# Fitting a minibinder to a PadR-like regulator

A surface that mixes greasy and polar side chains poses a double problem: a binder must shield the hydrophobic ones from water without burying a charge or hydrogen-bonding group that has no partner. The target here, a PadR-like family transcriptional regulator from Roseobacteraceae, offers such a surface on its helices and loops. A 93-residue minibinder meets it with two helices.

Target sequence: MRISGRPLEILLFLSNFPQESFAGYSLSKSLGISSGTLYPLLVKLEEAGLLDSQWEDGDPQELGRPRRRYYKVNGQGIAALNEKMRSIHPQFEPVVTGDPVINSVLGAK

Starting binder: DDKKERKRLLKKLFKLYKKFQKLRKQFQKIISKNNNISDAFKDNLMDIYSEIINILVLLIDDEMDNEELEKAIKKLEIKIKEFEKEIEDYEKQ

The two are predicted to dock like this:
Amino acid sequence: MRISGRPLEILLFLSNFPQESFAGYSLSKSLGISSGTLYPLLVKLEEAGLLDSQWEDGDPQELGRPRRRYYKVNGQGIAALNEKMRSIHPQFEPVVTGDPVINSVLGAK
Amino acid sequence: DDKKERKRLLKKLFKLYKKFQKLRKQFQKIISKNNNISDAFKDNLMDIYSEIINILVLLIDDEMDNEELEKAIKKLEIKIKEFEKEIEDYEKQ
């Protein structure tokens, strides 16, 4: 899969919160990418081995809603992103692993 | 020439990116010590992320000429200066 455009936007966003998992609707809102565009891209990124997904734990009856699928960038995704960033400028630093406090404010919802 | 100008612009972008990463760390310290962080302050952080991401995507795709890059850098610089001022205001409290 080509790492450019919207796929690159998704990886860049997730790489700032590498220890955080995001529901698809949260990513849609945060990135300004429609669900119809976002979900196929998330599938392709996972199939390429650049992010992982996991269904929410718990019984839908206990949750009071359907289980949500959460997405998180993995080590291969961060490595691929960092290679792309260094192609722009050799001294661009690797993406810093996310701060737990920032993750709790921006992405742990 | 265009190559020389491109190199200068990328160097300036790199300096802004480094400055933003430093401000992120200061933001982290502020939110760890404060319960009353305004939504506007959080939104400013996310706006800067979005702008940086957009610039990087277009640069990686080779879809941004020097004029477009210079305009994007000026816009980013303004947002980062405003964010820096907010951080300084919070640190004085």

All structures and outcomes are computed, with each change judged from a predicted interface rather than an experiment. Every candidate makes replacements in the parent sequence, the best binder so far, and is compared with it.

## F14N+I60Y

Binder F14, in helix 1, rests against target H89, Q91 and F92, while I60, in helix 2, meets target L8, K84 and I88. The predicted outcome is a loss of binding, and the parent sequence stays. No reliable complex emerges. Asparagine may offer too little hydrophobic surface, or tyrosine may crowd its site.

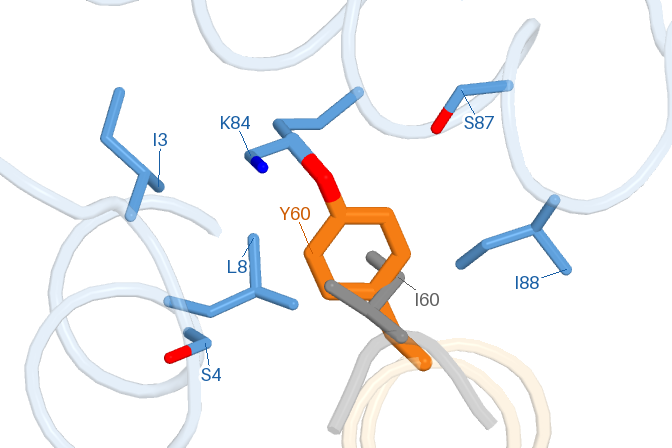
I60Y near target L8, K84 and I88, with the old side chain gray, the new one orange and target residues blue. Throughout, dashed lines are the polar contacts of just the one model drawn; the text counts only contacts that most of the models share.

## I31V+L56K+D61T

Binder I31 touches target V101, and L56 lies against target L12, M85 and F92. Binder D61 contacts target S4 and hydrogen-bonds to the G5 backbone. These replacements produce weaker predicted binding and are dropped. The binder's placement is uncertain. A lysine charge among hydrophobic neighbors is a plausible cause, though not an isolated one.

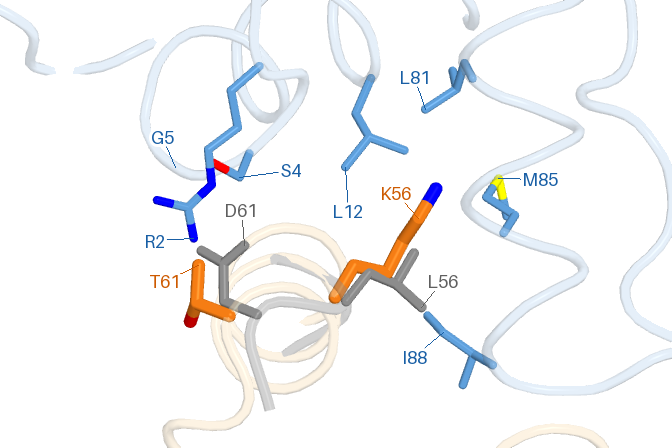
L56K+D61T laid onto the earlier design's pose, near target S4, G5, L12 and M85.

## L10W+I31G+L59Q

Binder L10 grazes target I88 and H89, I31 meets target V101, and L59 leans on target I88. This candidate is predicted to hold the target more loosely than the parent sequence and is set aside. It finds no dependable orientation. Glycine and glutamine both give up hydrophobic surface, and tryptophan may be too bulky.

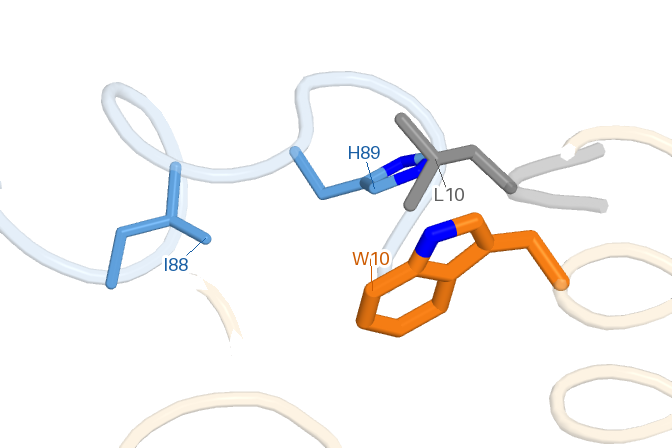
L10W beside target I88 and H89.

## F14S+L56V+L59F

Binder F14, L56 and L59 together cover the target patch around M85, I88 and F92. Predicted affinity decreases, so the parent sequence stands. With no trustworthy structure, one can only infer that shrinking two side chains leaves gaps that a larger one elsewhere cannot fill.

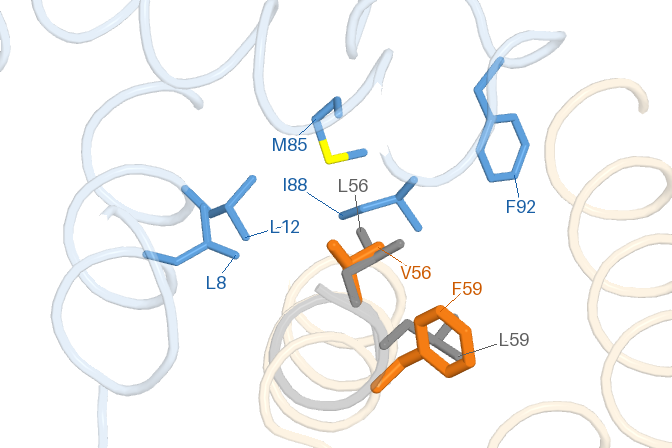
L56V+L59F near target L12, M85, I88 and F92.

## K11S+N54R

Neither binder K11, in helix 1, nor N54, in helix 2, touches the target consistently. The outcome is a predicted gain in binding, and this candidate becomes the parent sequence. Binder S11 brushes target H89, R54 still has no lasting partner, and binder R24 now reaches target T97. These small changes do not clearly explain the gain.

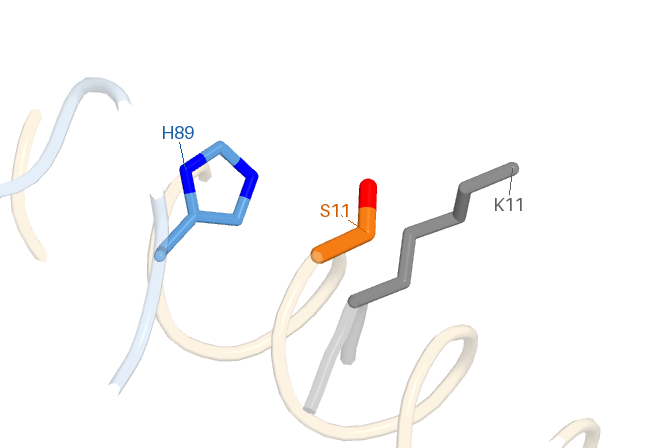
K11S beside target H89.

## Y17W

In the new parent sequence, binder Y17 contacts target F92 and V95 and hydrogen-bonds to the E93 backbone. What Y17W produces is weaker modelled binding, so it is not kept. Tryptophan meets target F92 and P94 without that hydrogen bond. Binder R24 also loses target T97, and binder I53 loses target F13, suggesting that the larger ring disturbs the fit beyond its own site.

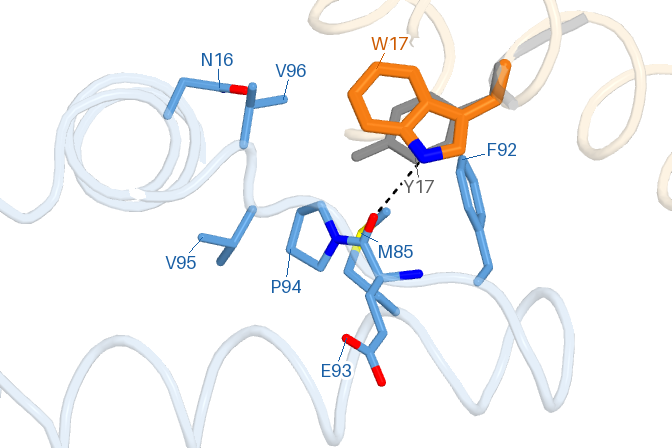
Y17W beside target F92, E93, P94 and V95.

## Y17T+Q21L+L56F

Binder Y17 and Q21 both touch the target loop at V95, and L56 faces the hydrophobic patch around target L12 and M85. The binder's predicted grip is looser than that of the parent sequence, which remains. No convincing arrangement appears. Phenylalanine may fit poorly at 56, but either helix 1 replacement could contribute.

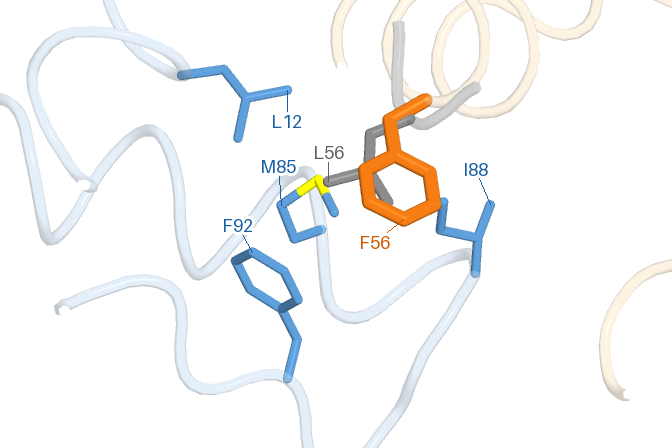
L56F among target L12, M85, I88 and F92.

## I31K+D61A

Binder I31 contacts target V101, while D61 hydrogen-bonds to the target G5 backbone. Computed affinity falls, and the pair is discarded. The docking is unresolved, but alanine cannot make that side-chain hydrogen bond, and lysine probably suits a valine neighbor less well than isoleucine does.

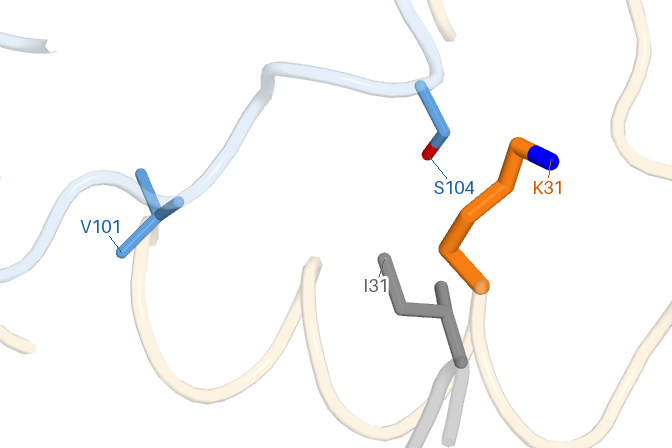
I31K near target V101 and S104.

## M46I+I60D

Binder M46, in helix 2, rests on target L106, and I60 sits among target L8, K84 and I88. The result is a predicted loss of binding, with no settled complex, and the parent sequence is retained. Despite the nearby target lysine, aspartate may pay heavily for shedding water beside two aliphatic side chains. The effect of M46I cannot be separated.

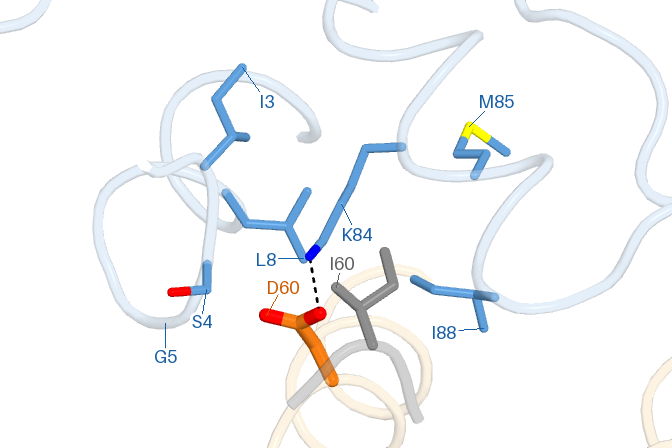
I60D near target L8, K84 and I88.

## Y17I+R24K+F27I

All three sites lie in binder helix 1. Y17 contacts target F92, E93 and V95, R24 hydrogen-bonds to target T97, and F27 touches target I102 and V105. Together the replacements give tighter predicted binding, and all three enter the parent sequence.

Binder I17 makes no persistent contact, so the tyrosine's hydrogen bond is dispensable in this combination. Binder K24 hydrogen-bonds to the target G98 backbone and lies against D99, while binder I27 keeps target I102. Binder F14 gains target M85 and I88, and binder I31 gains target I102, although binder L10, L13 and F14 lose contacts with target I88, F92 and Q91, respectively. Smaller side chains may let the helix settle differently, but no single replacement earns the credit.

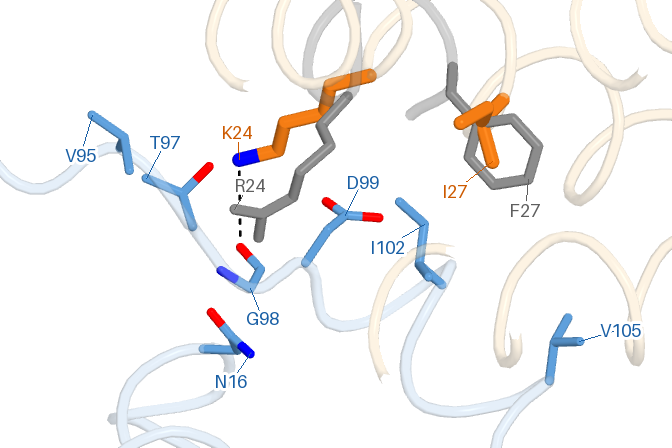
R24K+F27I near target T97, G98, D99, I102 and V105.

## F14Y+I31K+K42M

Binder F14 now nestles among target M85, I88, H89 and F92. Binder I31 covers target V101, I102 and V105, and K42 touches target V105. This candidate is expected to hold on more loosely than the parent sequence and is not adopted.

The binder shifts. Its Y14 hydrogen-bonds to the target Q91 backbone and keeps F92 but leaves the other three. Binder K31 retains only target V101, M42 adds target I102, and binder Q28 loses its hydrogen bond to target D99. Though other contacts form, they apparently cannot repay the lost hydrophobic enclosure.

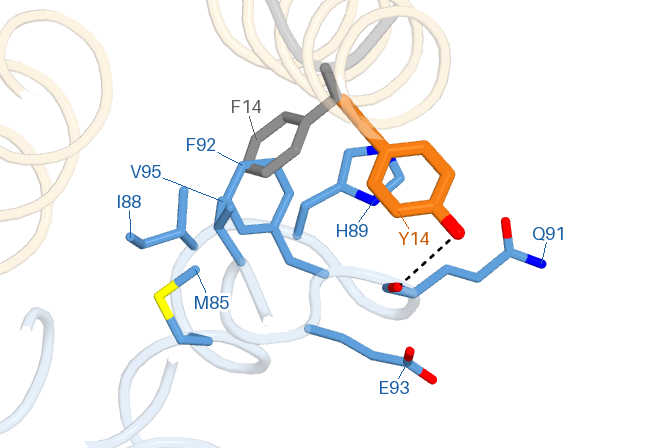
F14Y near target M85, I88, H89, Q91 and F92.

## I53R+I60W

Binder I53 lies against target E9, L12 and F13, and I60 against target L8, K84 and I88. Predicted affinity drops sharply, and the parent sequence stays. No credible complex forms in the model. Arginine might in principle pair with target E9, but both new side chains are probably too large for these sites.

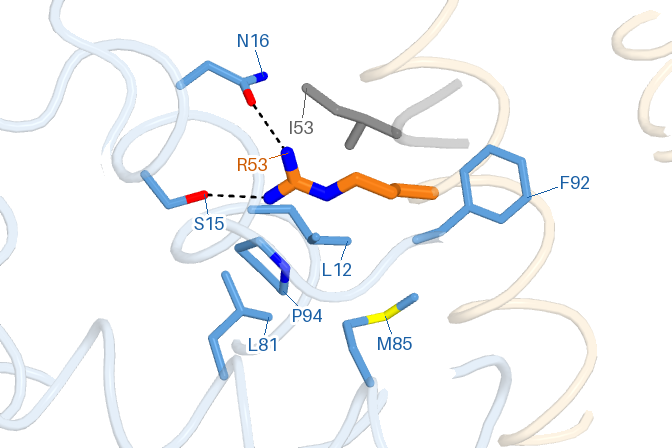
I53R near target L12, S15, N16 and M85.

## I31Y+I60Q

Binder I31 and I60 cover separate, largely aliphatic patches, around target V101 and I88 respectively. The outcome is a large predicted loss of binding, so neither replacement survives. The binder's position is again undetermined. Both sites plausibly prefer a compact, nonpolar side chain.

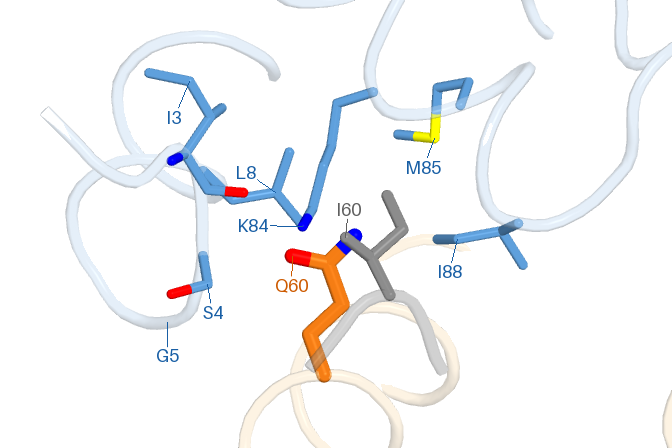
I60Q near target L8, K84 and I88.

## L10I

Binder L10, early in helix 1, makes only a glancing contact with target I88. What L10I produces is much tighter predicted binding, and it joins the parent sequence. Isoleucine now sits against both target I88 and H89. The two side chains are isomers, so the likely advantage is shape: branching nearer the backbone may put a methyl group where this surface can use it.

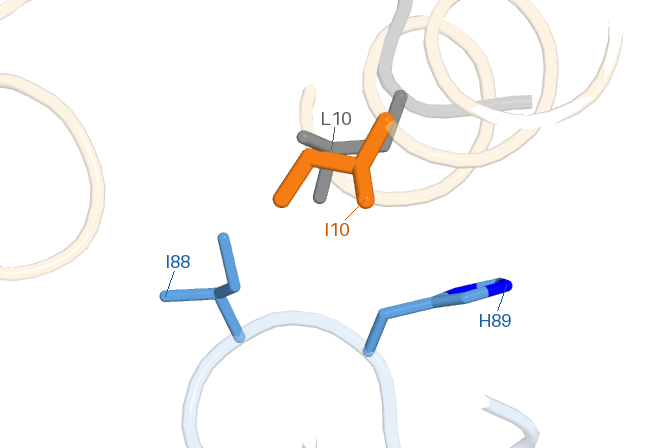
L10I beside target I88 and H89.

## K7Q

Binder K7, one helical turn earlier, has no regular target partner. After K7Q, the binder is predicted to hold on about as tightly as the parent sequence, which is retained. Glutamine only skims target I88, suggesting that this peripheral position contributes little with either side chain.

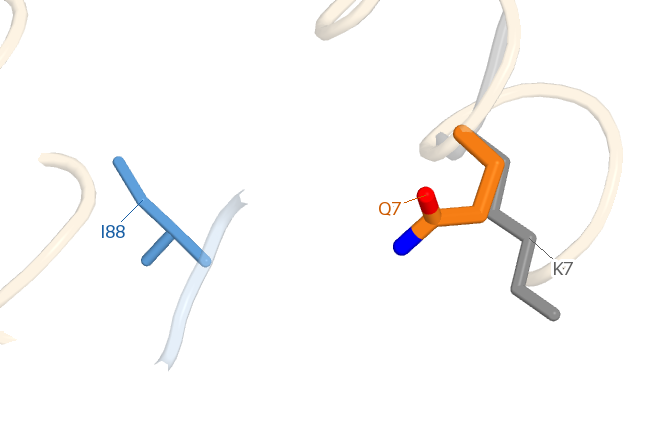
K7Q near target I88.

## I10F+Q21N+I53N

Binder I10 contacts target I88 and H89, Q21 touches target V95, and I53 meets target E9, L12 and F13. Modelled affinity decreases greatly, and the candidate is dropped. It has no well-defined placement. Phenylalanine may overfill position 10, and asparagine at 53 would set a polar amide against hydrophobic neighbors.

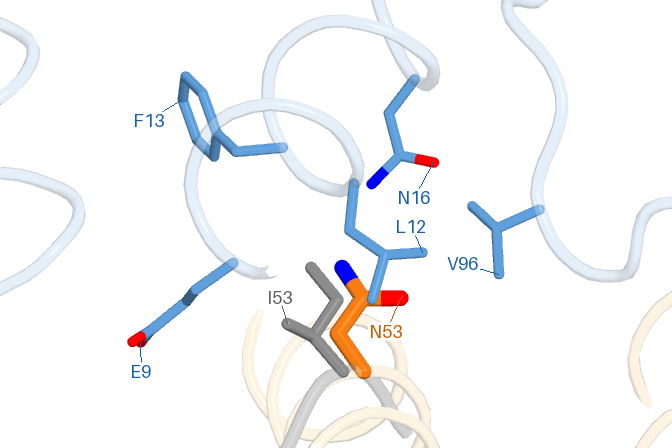
I53N near target E9, L12, F13 and N16.

## K42D+L59E

In binder helix 2, K42 touches target V105 and L59 touches target I88. The outcome is a large predicted loss of binding, leaving the parent sequence unchanged. The binder moves, with D42 only brushing target K109 and E59 still against target I88. Binder K24 loses target T97 and D99, and binder I27 loses target I102. Both carboxylates replace side chains that met aliphatic residues, a likely mismatch.

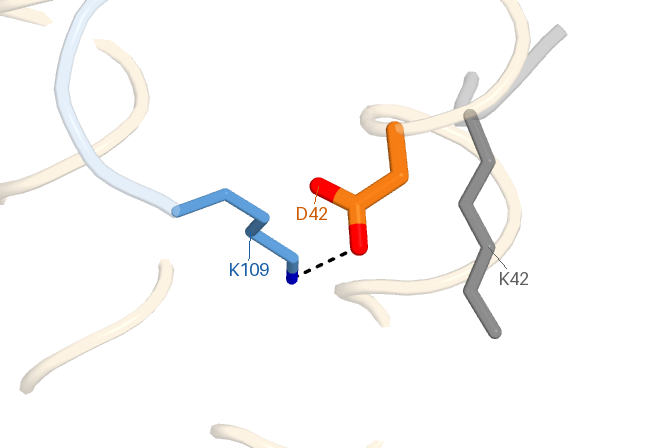
K42D near target K109, with the old binder laid onto the new pose.

## What the predictions favor

The best design carries L10I+K11S+Y17I+R24K+F27I+N54R. Its interface is confidently modelled, and it is predicted to bind far better than the starting binder.

Final binder: DDKKERKRLISKLFKLIKKFQKLKKQIQKIISKNNNISDAFKDNLMDIYSEIIRILVLLIDDEMDNEELEKAIKKLEIKIKEFEKEIEDYEKQ

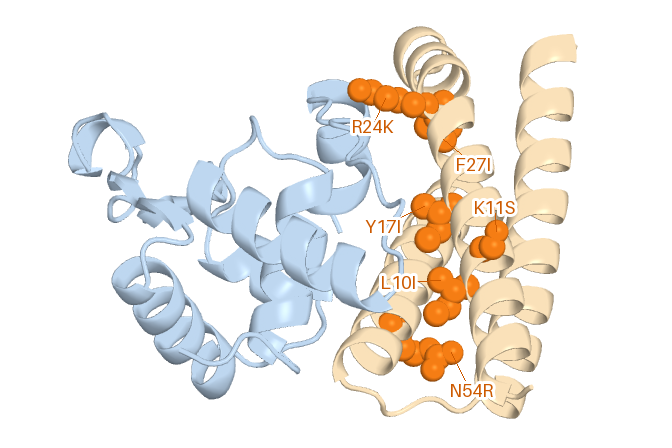
The final complex, with the target pale blue, the binder pale orange and side chains that differ from the start as orange spheres.

The predictions favor closely fitted hydrophobic side chains on two target regions. Around target L8, L12, M85, I88 and F92, the binder supplies F14 and the aliphatic I10, I53, L56, L59 and I60. Around target V101, I102, V105 and L106, it supplies I27, I31, L45, M46 and Y49, with K42 alongside. Polar groups complete the fit: binder D61 hydrogen-bonds to the target G5 backbone, binder Q28 hydrogen-bonds to target D99, and binder K24 lies beside that aspartate.

The clearest single-position preferences are isoleucine over leucine at binder position 10 and avoiding tryptophan at 17. Other lessons come from combined replacements and are less certain. They favor keeping the phenylalanine at 14 and the aspartate at 61, and avoiding charged, polar or bulky aromatic side chains at 31, 53, 56, 59 and 60.